Scientist: The target is the bacterial PTS sugar transporter subunit IIA: MMKLADYLKKENIYISDSSKDTSHFYGDFSQFLKEKDIINDVRKVKRLFVKRESVQSTGIGKGVATPHIFSDEFADFFLAMAVVRKGLDFKAPDGLSVHVIFLIMSADRDIGLHLKTLAHIARLTNSGDIVSSLKGTGDAAAVYDLILEKEKAILN

The starting minibinder is: SDKDELFEKLGKLAVMLFKMAYADLKERYEAKGGSEEEFKKAAEEALKKVEKEFSEIFEEIKKGQ

Co-folded model of the target and the binder:
């Protein structure tokens, strides 16, 4: 079974103080990745996320979104997370603002791990109130610990 | 029910992922000058993979309940 503990790192958790909209968020997030030397082309990565979002919202309800892209900017499967304290309108099907974002990126076009990751996030979202636990949390280490705690509860 | 809601969400996520893979595959075949028949065959293989993975995830969730 896919485990977030195997892919998510504390340093790849982005805490946003403000974002006007999803396009601005994707720009800021892409810049965050560039500053970590994970990608080189900020405009390309931003464009891929914006394009993906325009096809069909990646909001899955209950304040969670799962943006996912393929790009040669990534070495292999790359999982990141963002917390947006003020929330963002992802046009989610339940009409709620998104506060917790799982970002899924890979060079490998094998969709198996993407699907397993998306399914796991859906289980995590349905099993409890992930957003209320996280949106009051101001640092990446605390976010990381809370996510792994929630994951352990599902797996046991 | 919560179970029905989870399974509906999983179905929508599988469709979302297939749409991404289909668009990526189409772009790659057009870029290298591949035939429409080759693209359709590759797209069918991608769909079967999504269906297989989804079925496995669906059964795993059923067993965990």

Every structure and outcome here is predicted, and none is measured.

Would you expect E5R/M16F to help the binder engage the target?

Colleague: No, it should hinder engagement. In the binder's first helix, Glu5 grazes the target's Lys62 and Asn126, while Met16 rests against its Arg52, Gln56, Thr58 and His68. The variant has no reliable pose, so the cause is unclear.

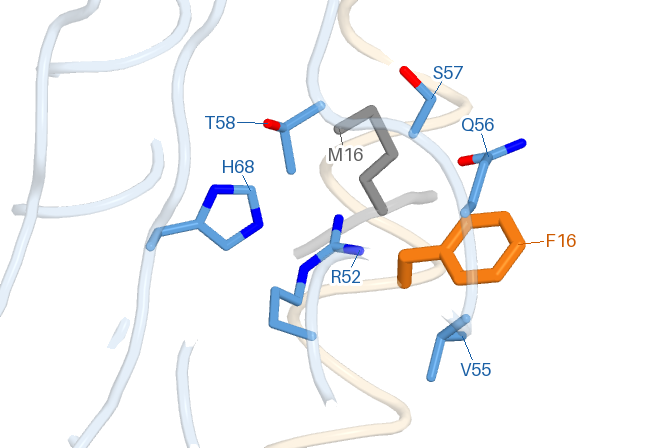
M16F near target Arg52, Gln56, Thr58 and His68, with the old side chain gray, the new one orange and target residues blue. These views use one predicted model apiece and draw its polar contacts as dashes; the discussion ignores those that don't recur across predictions.

Scientist: How would you classify M16H/L17R/K49Y for affinity?

Colleague: Strongly affinity-reducing, by prediction, again without a dependable pose. Besides replacing Met16, it removes second-helix Lys49's salt bridge to target Asp110 and puts a charge where Leu17 meets the target's Ile111, Leu115 and Leu118. Burying arginine there is plausibly costly.

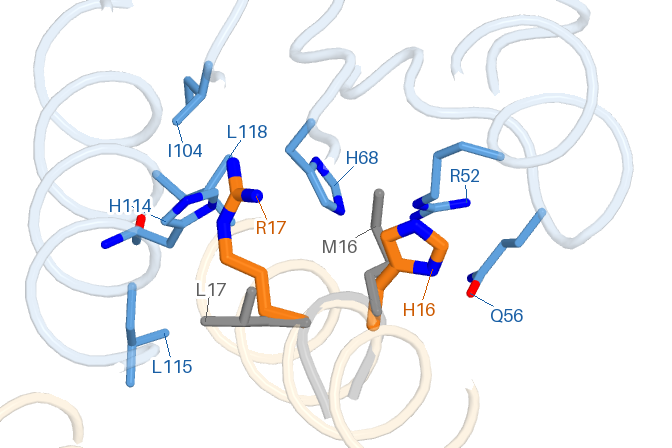
L17R and M16H, laid onto the earlier design's pose, near target His68, His114, Leu115 and Leu118.

Scientist: What does K9L/V50I do to complex formation?

Colleague: It is predicted to favour it, making this the running best. First-helix Leu9 keeps lysine's packing against target Ile60 and Ala122 but loses its hydrogen bond to Asn126. Second-helix Ile50, like valine, contacts target Ile111. Greasier side chains may suit these nonpolar neighbours.

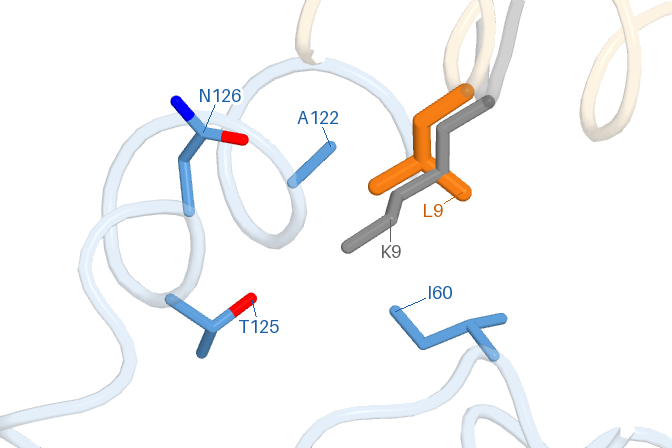
K9L beside target Ile60, Ala122 and Asn126.

Scientist: Does L17Y/E27D/E53V disrupt association?

Colleague: No, modelled association improves, and all three carry forward. Tyr17 retains leucine's contacts, adds the target's His68 and Leu118, and hydrogen-bonds to its His114. First-helix Asp27 preserves a salt bridge to target Lys51. Second-helix Val53 trades a bridge to target Lys116 for packing against Leu115. Tyrosine seems suited to a patch mixing aliphatic residues with histidines, though the credit is shared.

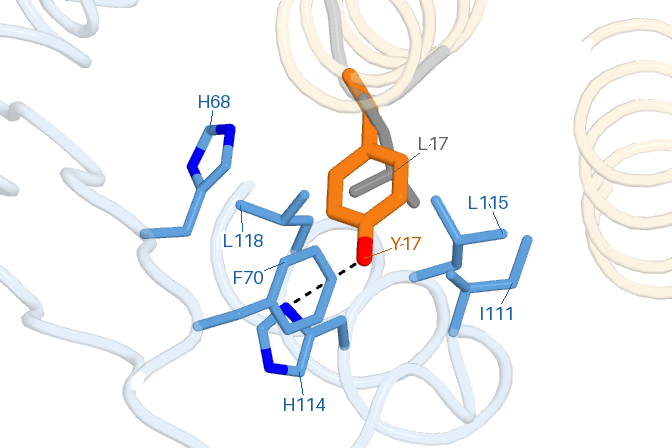
L17Y among target His68, Ile111, His114, Leu115 and Leu118.

Scientist: How does E5Q/D27P/F54A stack up against the running best?

Colleague: Far behind in predicted binding. Gln5 still brushes target Lys62, but Pro27 loses the Lys51 bridge, and second-helix Ala54 hardly reaches target Leu115, which phenylalanine covered. Proline may also distort the first helix.

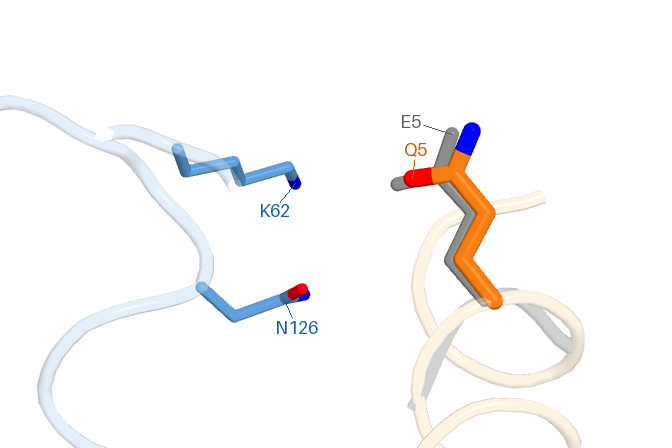
E5Q near target Lys62 and Asn126.

Scientist: Should L9Y/D24E help engagement?

Colleague: No, it should hinder it greatly. Tyr9 adds target Ile60 to leucine's Ala122 contact, and first-helix Glu24 keeps aspartate's salt bridge to target Arg109. Elsewhere, binder Lys19 loses a hydrogen bond to target Gln56, but the contacts hardly explain so large a drop.

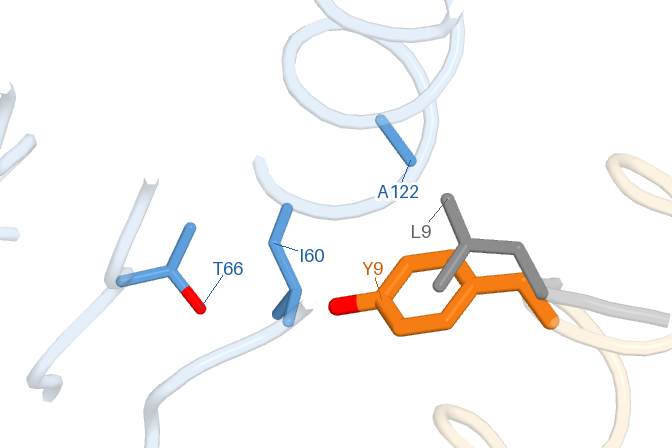
L9Y beside target Ile60, Thr66 and Ala122.

Scientist: Where does L9K/I50V/V53I fall on affinity?

Colleague: Neutral, as computed, so the running best stays. Lys9 still meets target Ala122. Val50 loosens its contact with target Leu115, while the larger Ile53 additionally reaches target Ile111, perhaps compensating.

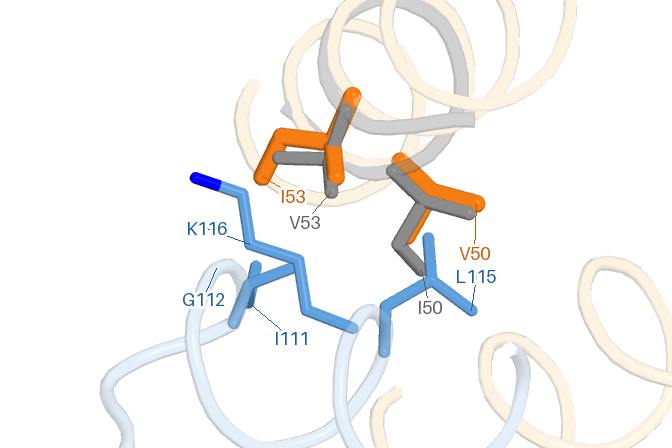
V53I and I50V facing target Ile111, Gly112, Leu115 and Lys116.

Scientist: What do you predict for complex formation with L13I/Y17Q?

Colleague: It should be disfavoured. First-helix Ile13 contacts target Leu118 as leucine does. Gln17 hydrogen-bonds to target His68 but gives up Ile111 and His114, suggesting that a polar link cannot replace the ring's broad coverage.

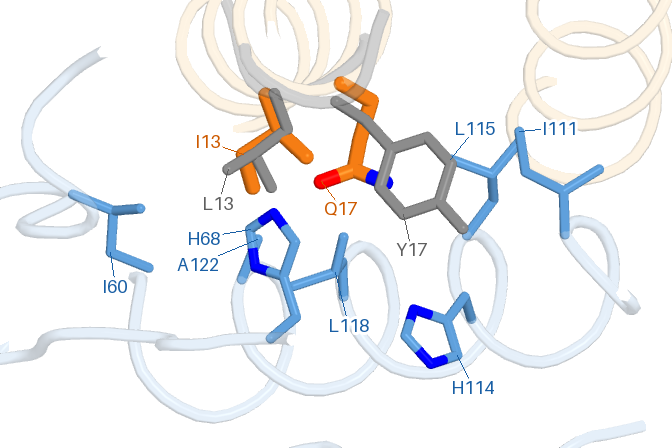
Y17Q and L13I near target His68, Ile111, His114 and Leu118.

Scientist: Is association disrupted by L9F/L10M/K19Q?

Colleague: Yes, predicted association weakens. All three lie in the first helix. Phe9 adds target Ile60, Met10 keeps leucine's contact with target Ala119, and Gln19 loses lysine's hydrogen bond to target Gln56. That loss may matter, or the ring may fit poorly.

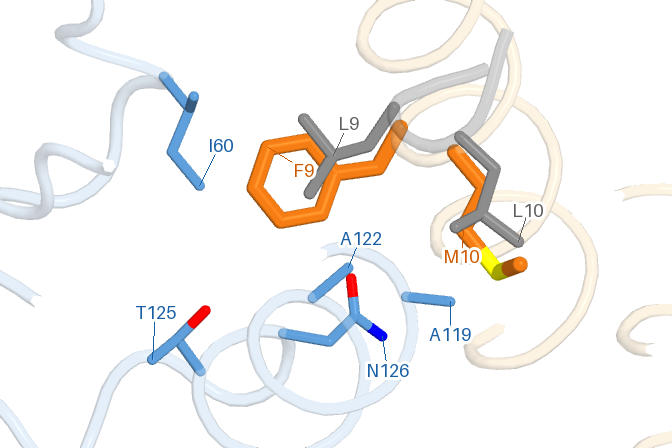
L9F and L10M near target Ile60, Ala119 and Ala122.

Scientist: How does D2E/I61Y compare on binding?

Colleague: It is predicted to be ahead and becomes the running best. Glu2, near the binder's N-terminus, retains a backbone hydrogen bond to target Asn126. Late in the second helix, Tyr61 lies against target Arg123, which isoleucine only skimmed. A flat ring complements arginine, which may contribute.

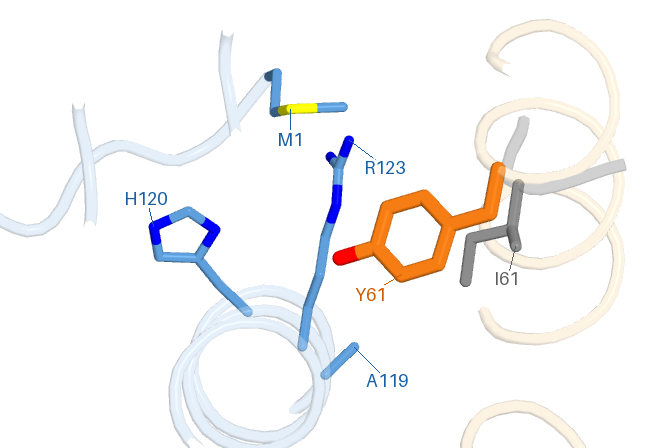
I61Y near target Ala119, His120 and Arg123.

Scientist: Would M20G/E51K help the binder engage?

Colleague: No, predicted engagement seems unaffected, and neither is kept. First-helix Gly20 gives up methionine's packing against target His68, while binder Met16 gains a backbone hydrogen bond to target Arg52, possibly offsetting it. Second-helix position 51 makes no lasting contact with either charge.

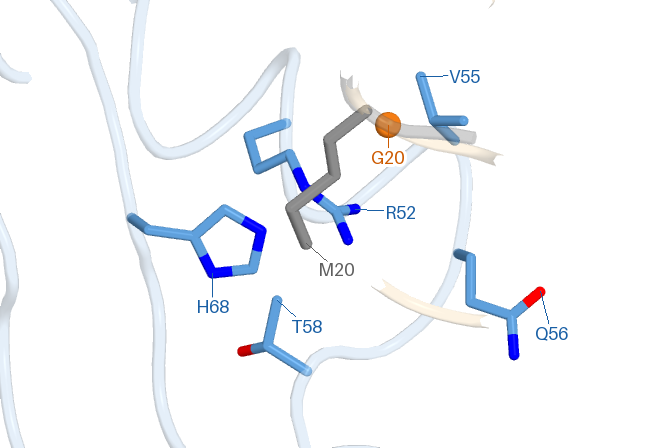
M20G near target Arg52, Val55 and His68.

Scientist: How would you class L6Q/E60V?

Colleague: Affinity-reducing, the predictions say. First-helix Leu6 nestles against the target's Ala122, Arg123 and Asn126, and second-helix Glu60 against its Met1. Neither replacement holds those contacts. Glutamine probably suits that snug site less than leucine.

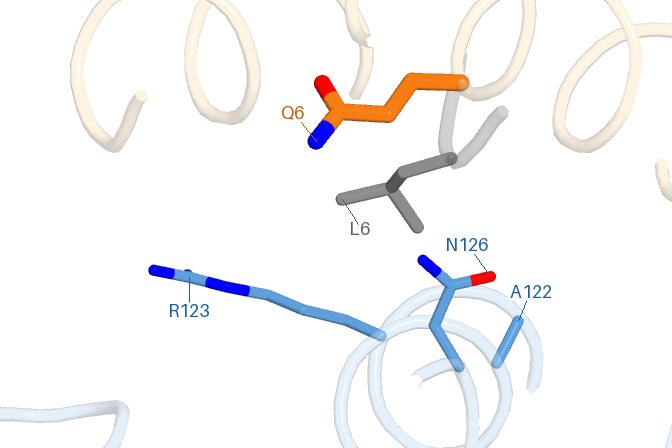
L6Q beside target Ala122, Arg123 and Asn126.

Scientist: What is the outlook for complex formation with F54H?

Colleague: It is predicted to be favoured, giving a new running best. By now binder Phe54 has no persistent target contact, and histidine only grazes target Leu115. Some packing elsewhere disappears, so the contacts don't explain this gain.

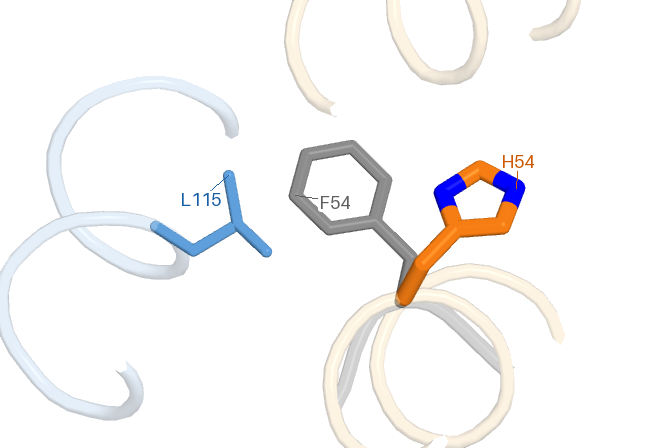
F54H near target Leu115.

Scientist: Does L10N/D24E/A46Q disrupt association?

Colleague: Yes, it is expected to. Asn10 still meets target Ala119, Glu24 keeps target Phe70 and Arg109, and second-helix Gln46, like alanine, skims target Ile111. Binder Tyr17 and Tyr61 each lose a hydrogen bond. Polar asparagine may be a poor partner for alanine, although Glu24 also appeared in an earlier losing round.

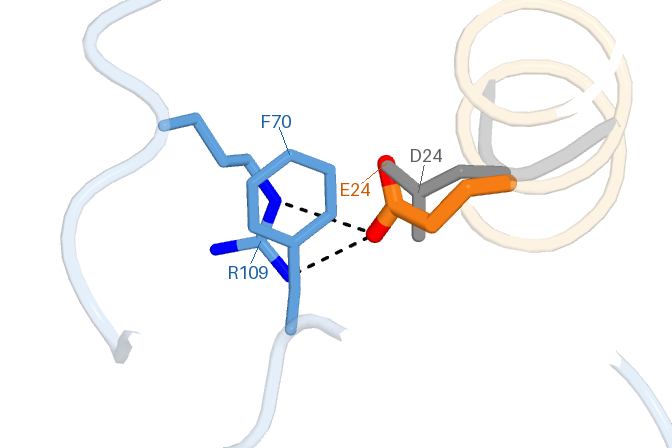
D24E beside target Phe70 and Arg109.

Scientist: How does K12R/A23S/A46I measure up to the running best?

Colleague: Ahead in modelled binding, so all three carry forward. In the first helix, Arg12 newly brushes target Pro93, and Ser23 touches target Val55 more lightly than alanine. Ile46 remains marginal at target Ile111. Binder Lys19 gains packing against target Gln56, but these small shifts offer no clear explanation.

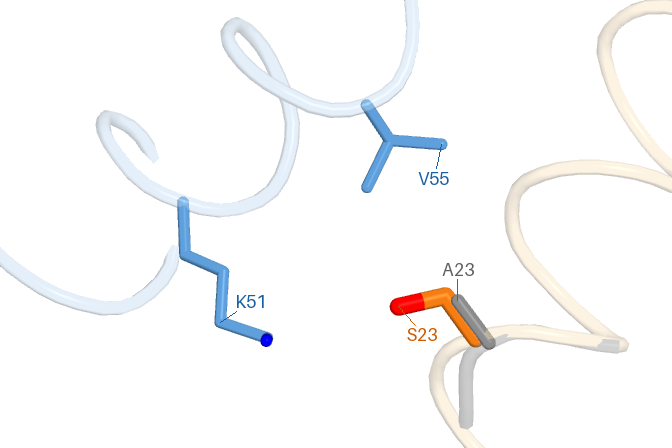
A23S near target Lys51 and Val55.

Scientist: Would you expect A14P/I50M/I57V to aid engagement?

Colleague: No, it should hinder it severely. Pro14 grazes target Leu115 as alanine does, but sits mid-helix, where proline breaks backbone hydrogen bonding. Met50 shifts from target Ile111 to Leu115, and the shorter second-helix Val57 loses Leu115. A distorted first helix is a plausible cause.

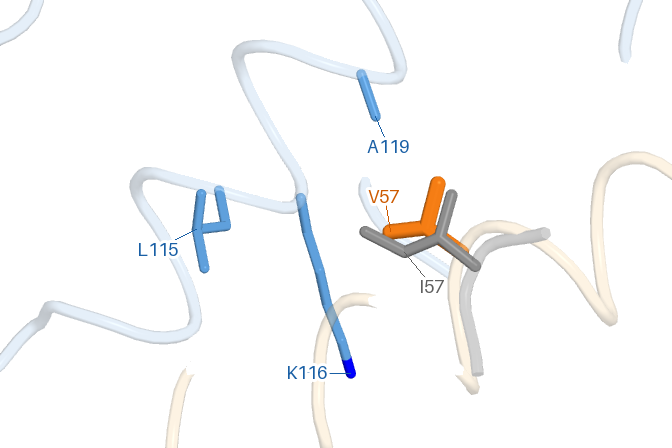
I57V facing target Leu115, Lys116 and Ala119.

Scientist: How would you classify L10M/Y17I/K19E?

Colleague: Affinity-reducing, by prediction. Met10 withdraws from target Ala119, and Glu19 leaves target Gln56. Ile17 retains tyrosine's packing partners but cannot hydrogen-bond to target His114. Any of these losses could contribute.

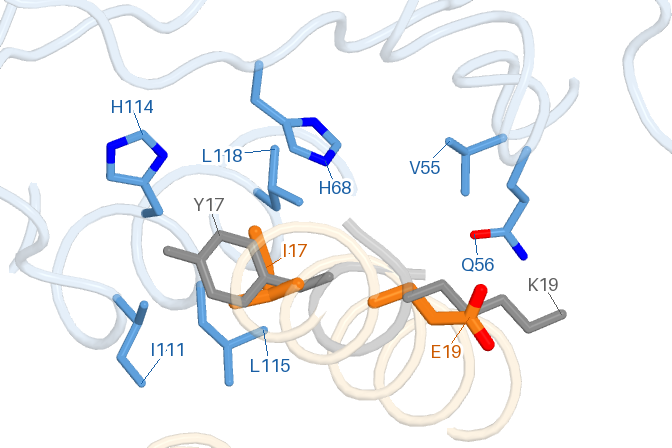
Y17I and K19E near target Gln56, His68, His114 and Leu115.

Scientist: Which design is best overall?

Colleague: The one from the K12R/A23S/A46I round, with a confidently modelled interface and predicted binding far better than the start's: SEKDELFELLGRLAVMYFKMAYSDLKDRYEAKGGSEEEFKKAAEEILKKIEKVHSEIFEEYKKGQ

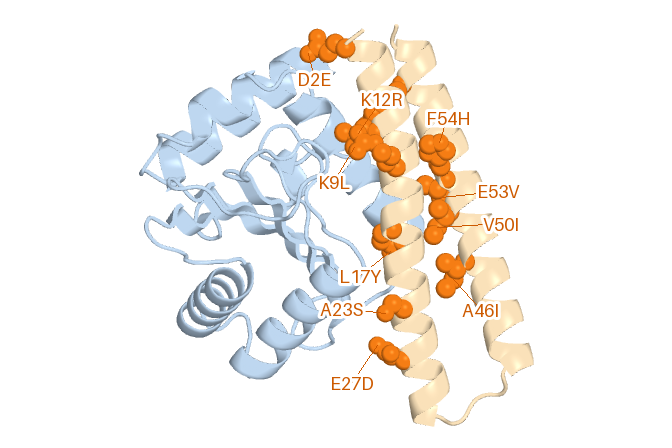
The final complex, with the target pale blue, the binder pale orange and side chains differing from the start as orange spheres.

Scientist: What does this target want from a binder?

Colleague: The predictions favour nonpolar coverage of the target helix running from Ile111 to Asn126, supplied by binder Leu6, Leu9, Leu10, Leu13, Ile50, Val53 and Ile57. They favour Tyr17, which packs broadly and hydrogen-bonds to target His114, and Tyr61 against target Arg123. Around this core, binder Met16 and Lys19 meet target Gln56, while Asp24 and Asp27 pair with target Arg109 and Lys51. Histidine is preferred to phenylalanine at binder position 54.

Designs fare worse with helical prolines, aromatics at binder positions 9 or 16, polar residues at 6 or 10, glutamate at 24, or replacements for Tyr17 or Lys19. Those substitutions all came in combinations, so each warning is an inference.